# Substitutions in a minibinder against thioredoxin domain-containing protein 17

The target was thioredoxin domain-containing protein 17.

Target sequence: MVRRINVEGYEAVKKAIEENSNSNSLFVLFCGSKDDKGKSWCPDCVAAEPIIEEGLKIAPEDSVFIYCSVGDRTYWKDPNNEFRKDPNFKLTSVPTLVKWNTPRRLDDEQCKSAALVTMLFEE

Starting binder sequence: QNFQGPKVNLTKKERRELQAIANSLYAQLQEKIAQNEASTSKKEKAELHRELRKLFDAYHIVMALLAQ

This is the structural model for those sequences.
């Protein structure tokens, strides 16, 4: 069963990653923040979320999945935001889905592919 | 990147060559994804999945090198 954690912002996700660094499989999804109706401002994030939810079903048992809301659209479009600057994240798009401590990383277009999402989660 | 490997010092020529390899691997991934989506054979989909996995791993190694 995958353990799920929802965090908002750069400092919260860093803390969540650190607290779960001993997990056998740690996945992090970065998305644009959601409005009052639960919809991300990012259409690619809205499109990718059901695909990623389906792919999570095959993730290794005892995996940790962190959903990180990066911030609103204005913050994300700032080229100096913390997610774009930090070499451990170095995000260029949202959504971005990462298997932490591995080279496996899906960009916004790749997160919309069921086959690639499956490969990110499988071992 | 969250990946903590040794930093590789790439020449401009090596960087261009790796970028070309990455672009080729990305295109091959997209082609195999399309083949998988078009297939109705479970046997064929299983073989395409194996091929996709090899391309997927190669692509991400190359992208990690380009990210420094």

All structures and outcomes below were computed, and none was confirmed by experiment.

## 1. I33->Y and F56->D

In the starting binder, I33 on helix 1 lay against target L116, and F56 on helix 2 against target R104, L106, L116 and M119. Together, I33->Y and F56->D were predicted to impair binding severely, and the starting design remained the parent sequence. The mutant could not be placed reliably on the target. Burying a carboxylate among leucine and methionine side chains would be costly, although this pair did not separate the two substitutions.

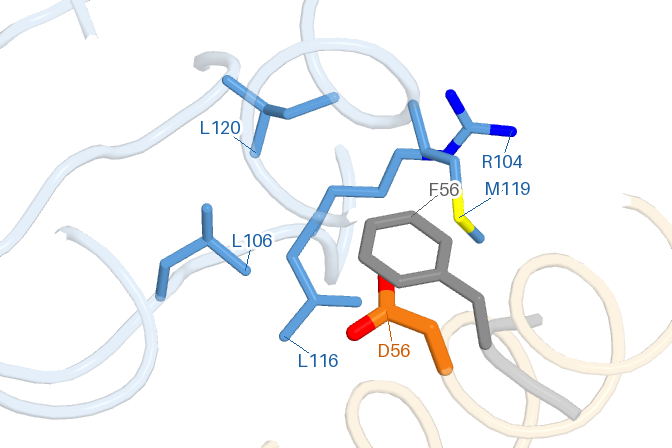
F56->D near target R104, L106, L116, M119 and L120, with the old side chain gray, the new one orange and target residues blue. These views use one predicted model apiece and draw its polar contacts as dashes; the text counts only contacts that most of the models share.

## 2. Q1->W and R53->K

Binder Q1, in the N-terminal loop, grazed target P87 and N88, while R53 on helix 2 formed a salt bridge with target E122 near the like-charged target R104. The Q1->W, R53->K mutant was predicted to bind far better and became the parent sequence.

W1 made main-chain hydrogen bonds with target P87 and N88 and rested on target R105. K53 kept the salt bridge, still near R104, and added a hydrogen bond to the backbone of target E123. Elsewhere, binder L29 reached target L116 and binder I33 reached target A115 and M119, while binder H49 left M119. A better anchored loop and closer helix packing may have contributed, but neither substitution could be credited alone.

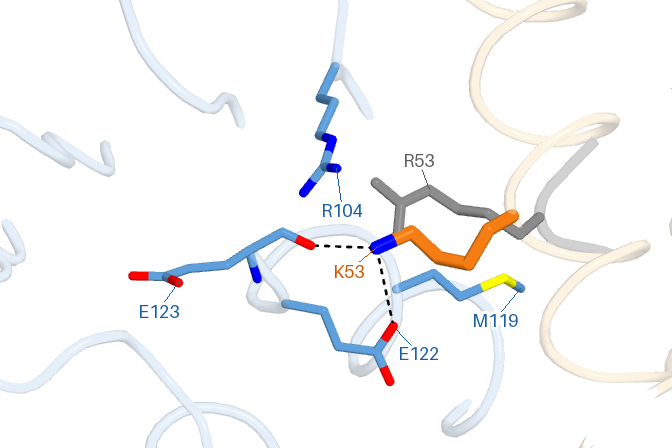
R53->K beside target R104, M119, E122 and E123.

## 3. L52->Q

Binder L52 on helix 2 contacted target M119. Modelled against the target, L52->Q gave a gain in affinity and was carried into the parent sequence. Q52 still touched M119, and binder K53 now did too. Glutamine may suit the edge of a hydrophobic patch, where its methylenes can pack while its amide faces water.

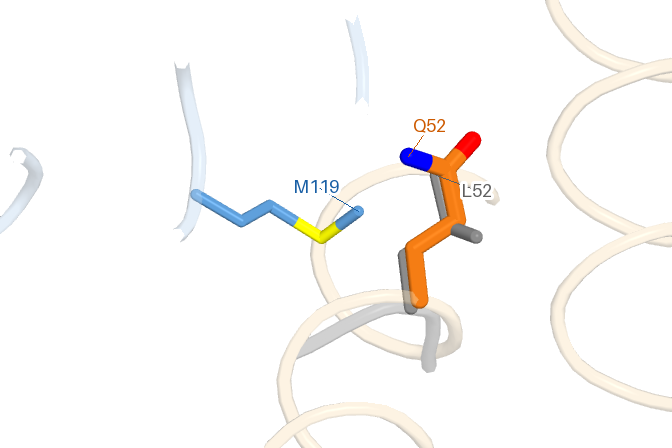
L52->Q beside target M119.

## 4. N2->V and F56->M

Binder N2 shared a main-chain hydrogen bond with target N88 and lay on target W100, while binder F56 covered target R104, L106, L116, M119 and L120. Relative to the parent sequence, N2->V with F56->M was predicted to make a far poorer binder and was dropped.

V2 kept the hydrogen bond but leaned on N88 in place of W100, and binder W1 shifted onto target V98 and W100. M56 reached only M119 and L120, and binder H60 lost its packing against target R105. A flexible methionine probably could not span the surface covered by the ring, though the rearranged loop may also have mattered.

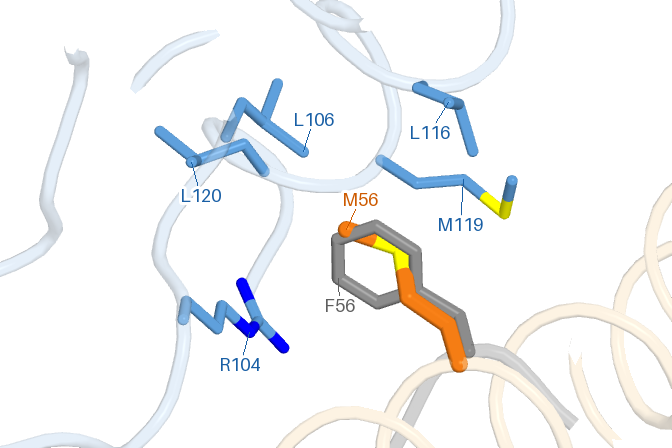
F56->M among target R104, L106, L116, M119 and L120.

## 5. L29->K and F56->N

Binder L29 on helix 1 touched target L116, part of the patch beneath binder F56. Combining L29->K with F56->N greatly weakened predicted binding, and neither was kept. No dependable arrangement of the complex emerged. Both substitutions put polar groups where nonpolar side chains had met the target, a plausible cause of the loss.

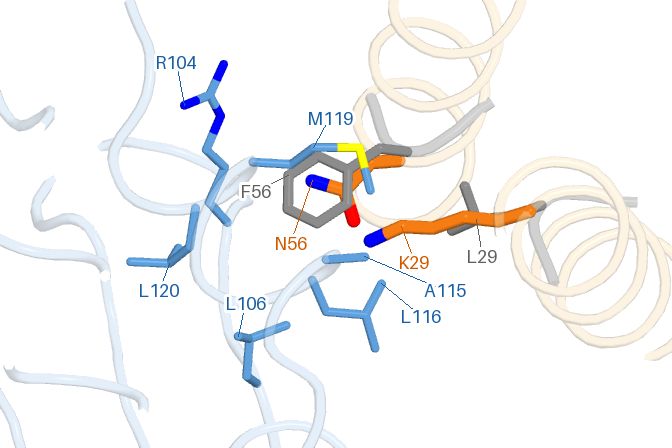
L29->K and F56->N, overlaid on the parent pose, with target R104, L106, A115, L116, M119 and L120.

## 6. I33->Y

In the parent sequence, I33 sat against target A115 and M119. The I33->Y mutant was expected to bind far worse and was discarded. Y33 retained only A115, while binder Y26 lost target Q110 and binder K53 lost M119. The ring was probably too bulky for this site and disturbed the seating of both helices.

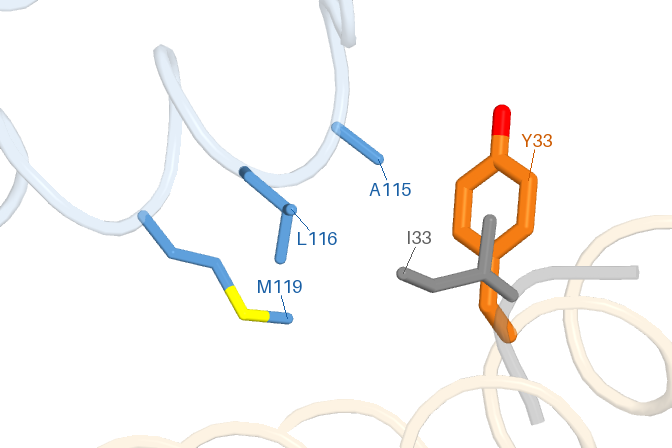
I33->Y beside target A115, L116 and M119.

## 7. K53->V

Binder K53 engaged target M119, E122 and the E123 backbone, close to target R104. For K53->V, computed affinity was essentially unchanged, and lysine was retained. V53 kept only the M119 contact. Losing the salt bridge and hydrogen bond may have been offset by relief of repulsion from R104, or those polar contacts may have been worth little.

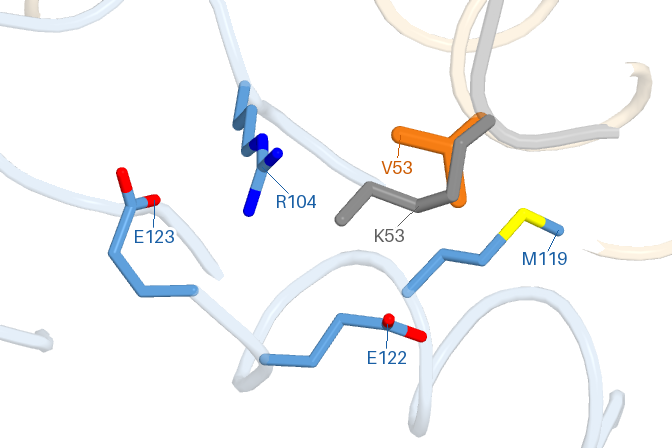
K53->V with target R104, M119, E122 and E123.

## 8. W1->Q and N2->Q

Binder W1 bonded to the main chain of target P87 and lay against target K90 and R105, while binder N2 contacted target N88 and W100. W1->Q with N2->Q was predicted to leave binding about the same, and the parent sequence stood. Q1 only brushed N88 and W100, and Q2 stayed on W100 without the hydrogen bond to N88. The loop's main-chain bonds therefore seemed dispensable.

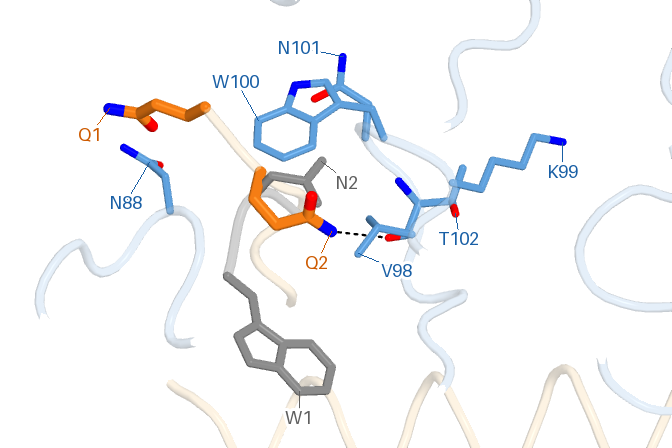
W1->Q and N2->Q, with the parent overlaid on the mutant pose, near target N88, V98, W100 and N101.

## 9. Q30->Y and F56->L

Binder Q30 on helix 1 scarcely reached target L116, whereas binder F56 spanned the patch from target R104 to L120. Q30->Y with F56->L sharply impaired modelled binding and was not adopted. Y30 gained packing against L116, but L56 held only target L116 and M119. The salt bridge from binder D57 to R104 disappeared, as did packing of binder I33 on M119 and binder H60 on target R105. Leucine's smaller reach was a likely cause, although crowding by Y30 could not be excluded.

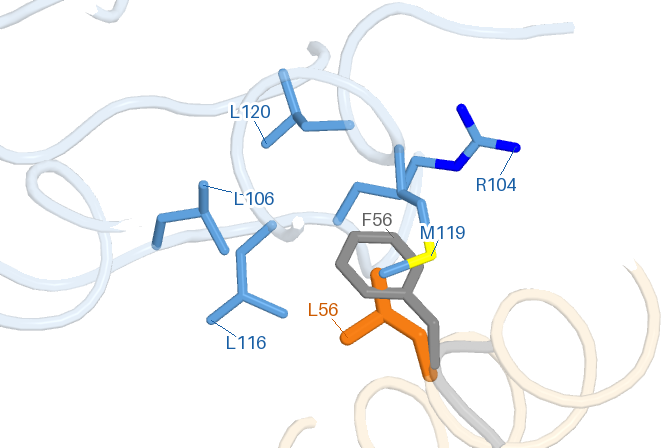
F56->L among target R104, L106, L116, M119 and L120.

## 10. W1->Q and F3->Y

In the binder loop, W1 contacted target P87, K90 and R105, and F3 rested on target N101, T102 and P103. The W1->Q, F3->Y mutant was predicted to bind about equally well and was not carried forward. Y3 preserved the ring's contacts, Q1 and binder N2 lay against target N88, and N2 bonded to the N101 backbone. The site apparently had room for the added hydroxyl.

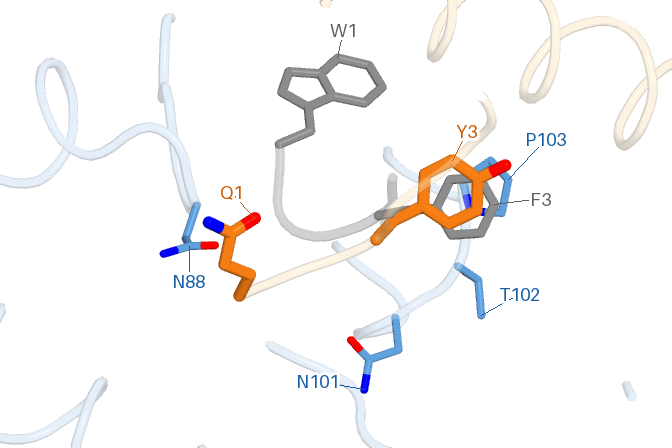
W1->Q and F3->Y, with the parent overlaid on the mutant pose, near target N88, N101, T102 and P103.

## 11. L29->V

Binder L29 lay against target L116. The L29->V mutant showed no appreciable change in computed affinity, and leucine stayed. V29 only skimmed target L116 and M119, and binder K53 left M119, while binder I61 gained target P103. Close packing at position 29 thus appeared unnecessary, or was compensated elsewhere.

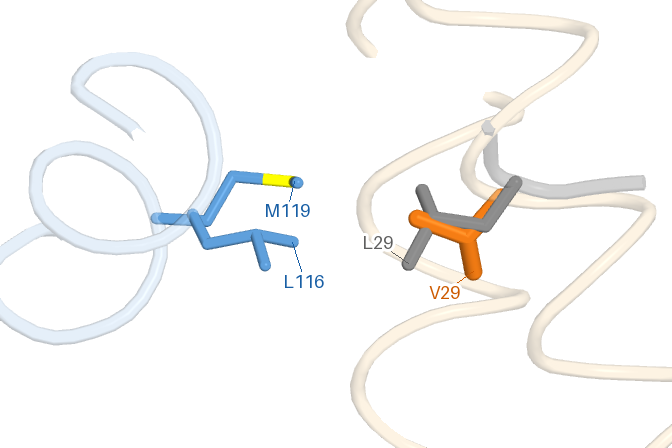
L29->V beside target L116 and M119.

## 12. W1->E and K53->R

Binder W1 met target P87, K90 and R105, and binder K53 met target M119, E122 and E123. W1->E with K53->R was predicted to give a binder comparable to the parent sequence, which was kept. E1 made only glancing contact with target N88, W100 and N101, and binder N2 lost its hydrogen bond to N88. R53 reproduced the contacts of lysine, suggesting that either basic residue could serve in this background.

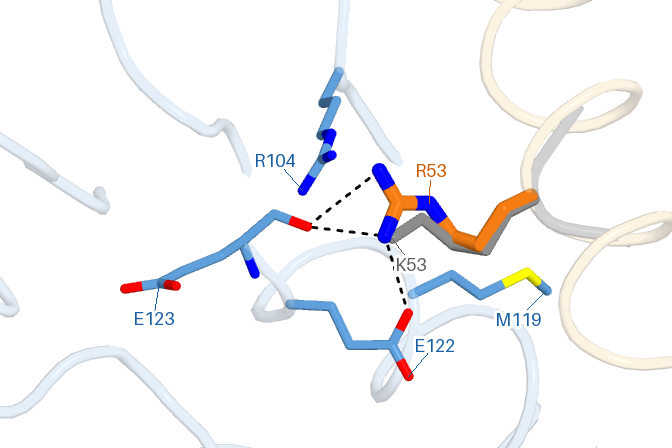
K53->R with target R104, M119, E122 and E123.

## 13. L29->F and Y59->Q

Binder L29 touched target L116, and Y59 on helix 2 formed a hydrogen bond with target Q110. L29->F with Y59->Q strongly reduced predicted binding and was set aside. F29 reached both L116 and target M119, but Q59 made no lasting contact. Binder Y26 lost Q110 and binder I33 lost M119, although binder H49 gained M119 and binder N2 bonded to the backbone of target T102. Release of Q110, wedging by the larger F29, or both could have caused the decline.

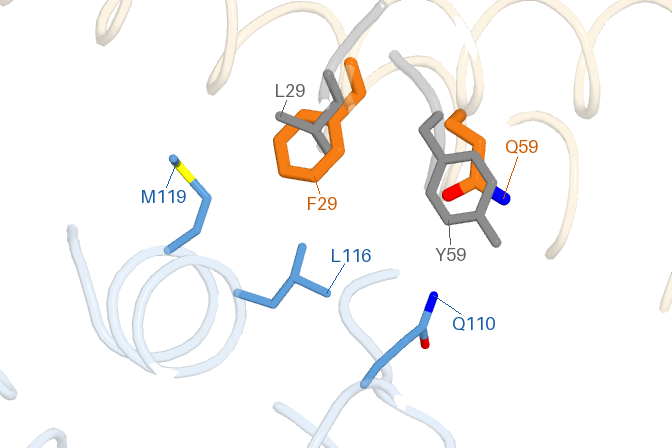
L29->F and Y59->Q with target Q110, L116 and M119.

## 14. W1->Q

Binder W1, which contacted target P87, K90 and R105, was returned to glutamine on its own. The W1->Q mutant was expected to bind about as well as the parent sequence, which was retained. Q1 merely grazed target N101, so the tryptophan contacts seemed to add little in this background.

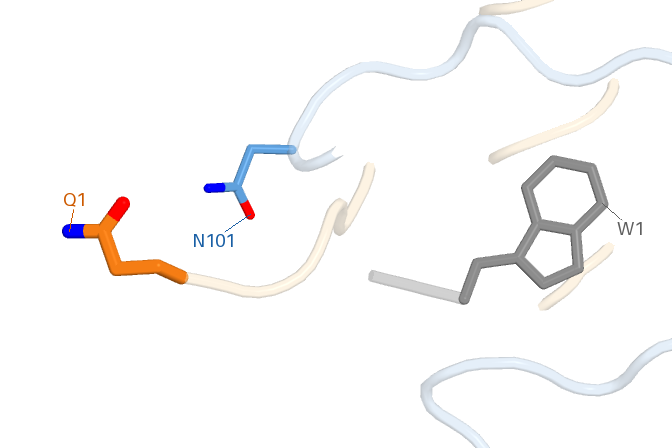
W1->Q, with the parent overlaid on the mutant pose, near target N101.

## 15. W1->M

Binder W1 lay on target K90 and R105, with its main chain bonded to target P87. Modelling of W1->M indicated little change in affinity, and tryptophan stayed. M1 kept only the P87 bond, again suggesting that packing by this side chain mattered little.

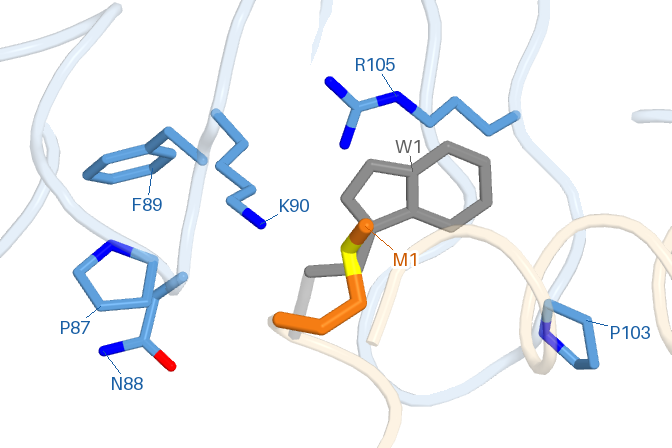
W1->M near target P87, N88, F89, K90, P103 and R105.

## 16. F3->Y and H60->L

Binder F3 covered target N101, T102 and P103. H60 on helix 2 lay along target P103, R104 and R105 and bonded to the R105 backbone. F3->Y with H60->L was predicted to leave binding roughly unchanged and was not adopted. Y3 retained T102 and P103, and L60 retained P103 and R104 without the hydrogen bond. Binder Y26 and I33 lost target Q110 and M119, respectively. New contacts from binder W1 to target N88 and from binder I61 to P103 may have compensated.

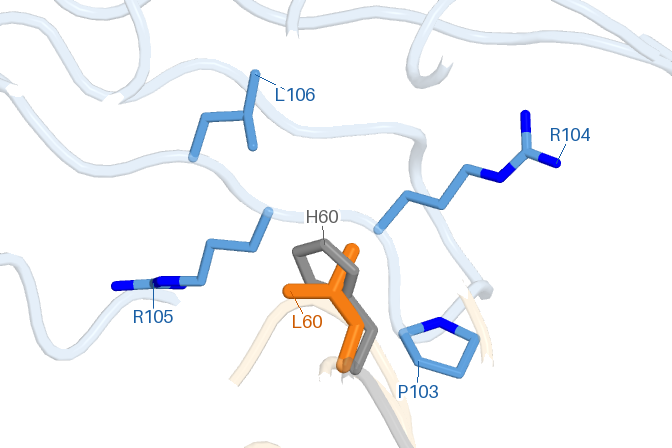
H60->L beside target P103, R104, R105 and L106.

## 17. N2->M and F56->H

Binder N2 engaged target N88 and W100, and binder F56 sat on target R104, L106, L116, M119 and L120. N2->M with F56->H was computed to weaken binding drastically, and the parent sequence was kept. The mutant had no well-defined position on the target. Histidine, though aromatic, was probably too small and polar for this patch, but its effect was not separated from that of N2->M.

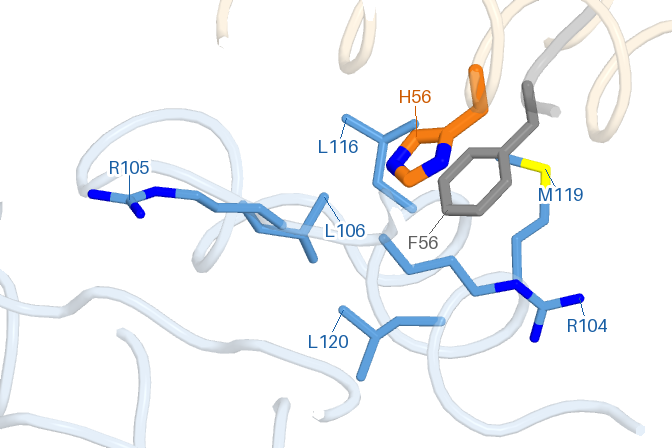
F56->H among target R104, R105, L106, L116, M119 and L120.

## Final design and preferences of the target

The best design was mutant 3, which carried Q1->W, L52->Q and R53->K and was predicted to bind far better than the starting sequence.

Final binder sequence: WNFQGPKVNLTKKERRELQAIANSLYAQLQEKIAQNEASTSKKEKAELHREQKKLFDAYHIVMALLAQ

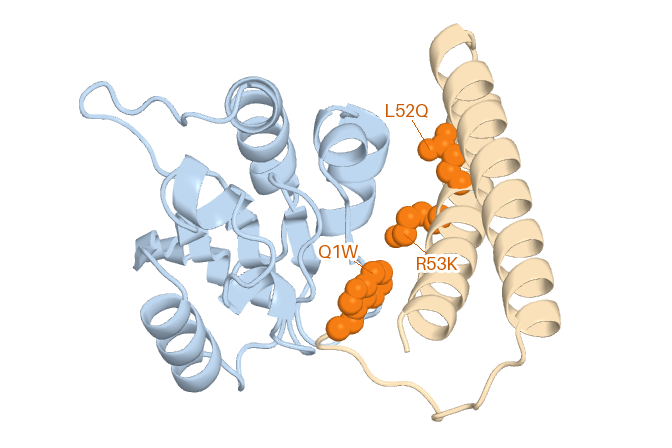
The final complex, with the target pale blue, the binder pale orange and the side chains introduced by Q1->W, L52->Q and R53->K as orange spheres.

The predictions favored a large, nonpolar ring at binder position 56, covering target L106, L116, M119 and L120 and the adjoining R104. Every mutant with aspartate, asparagine, histidine, methionine or leucine there fared far worse, although each carried a second substitution. At binder position 33, facing target A115 and M119, compact isoleucine was strongly preferred to tyrosine. At position 52, also beside M119, glutamine was preferred to leucine, so greater hydrophobicity was not always an advantage.

The surrounding binder positions were more tolerant. Position 53 accepted lysine, arginine or valine, all touching target M119, and position 1 accepted tryptophan, glutamine, methionine or glutamate. The large gain in mutant 2 was therefore not explained by either residue's contacts alone. Position 3 took phenylalanine or tyrosine over target T102 and P103, position 29 took leucine or valine, and position 60 took histidine or leucine.

Overall, the predictions favored keeping binder F56, I33 and Q52 and, less certainly, Y59 against target Q110. They argued against polar or nonaromatic residues at position 56, and against bulky rings at position 33 and possibly position 29.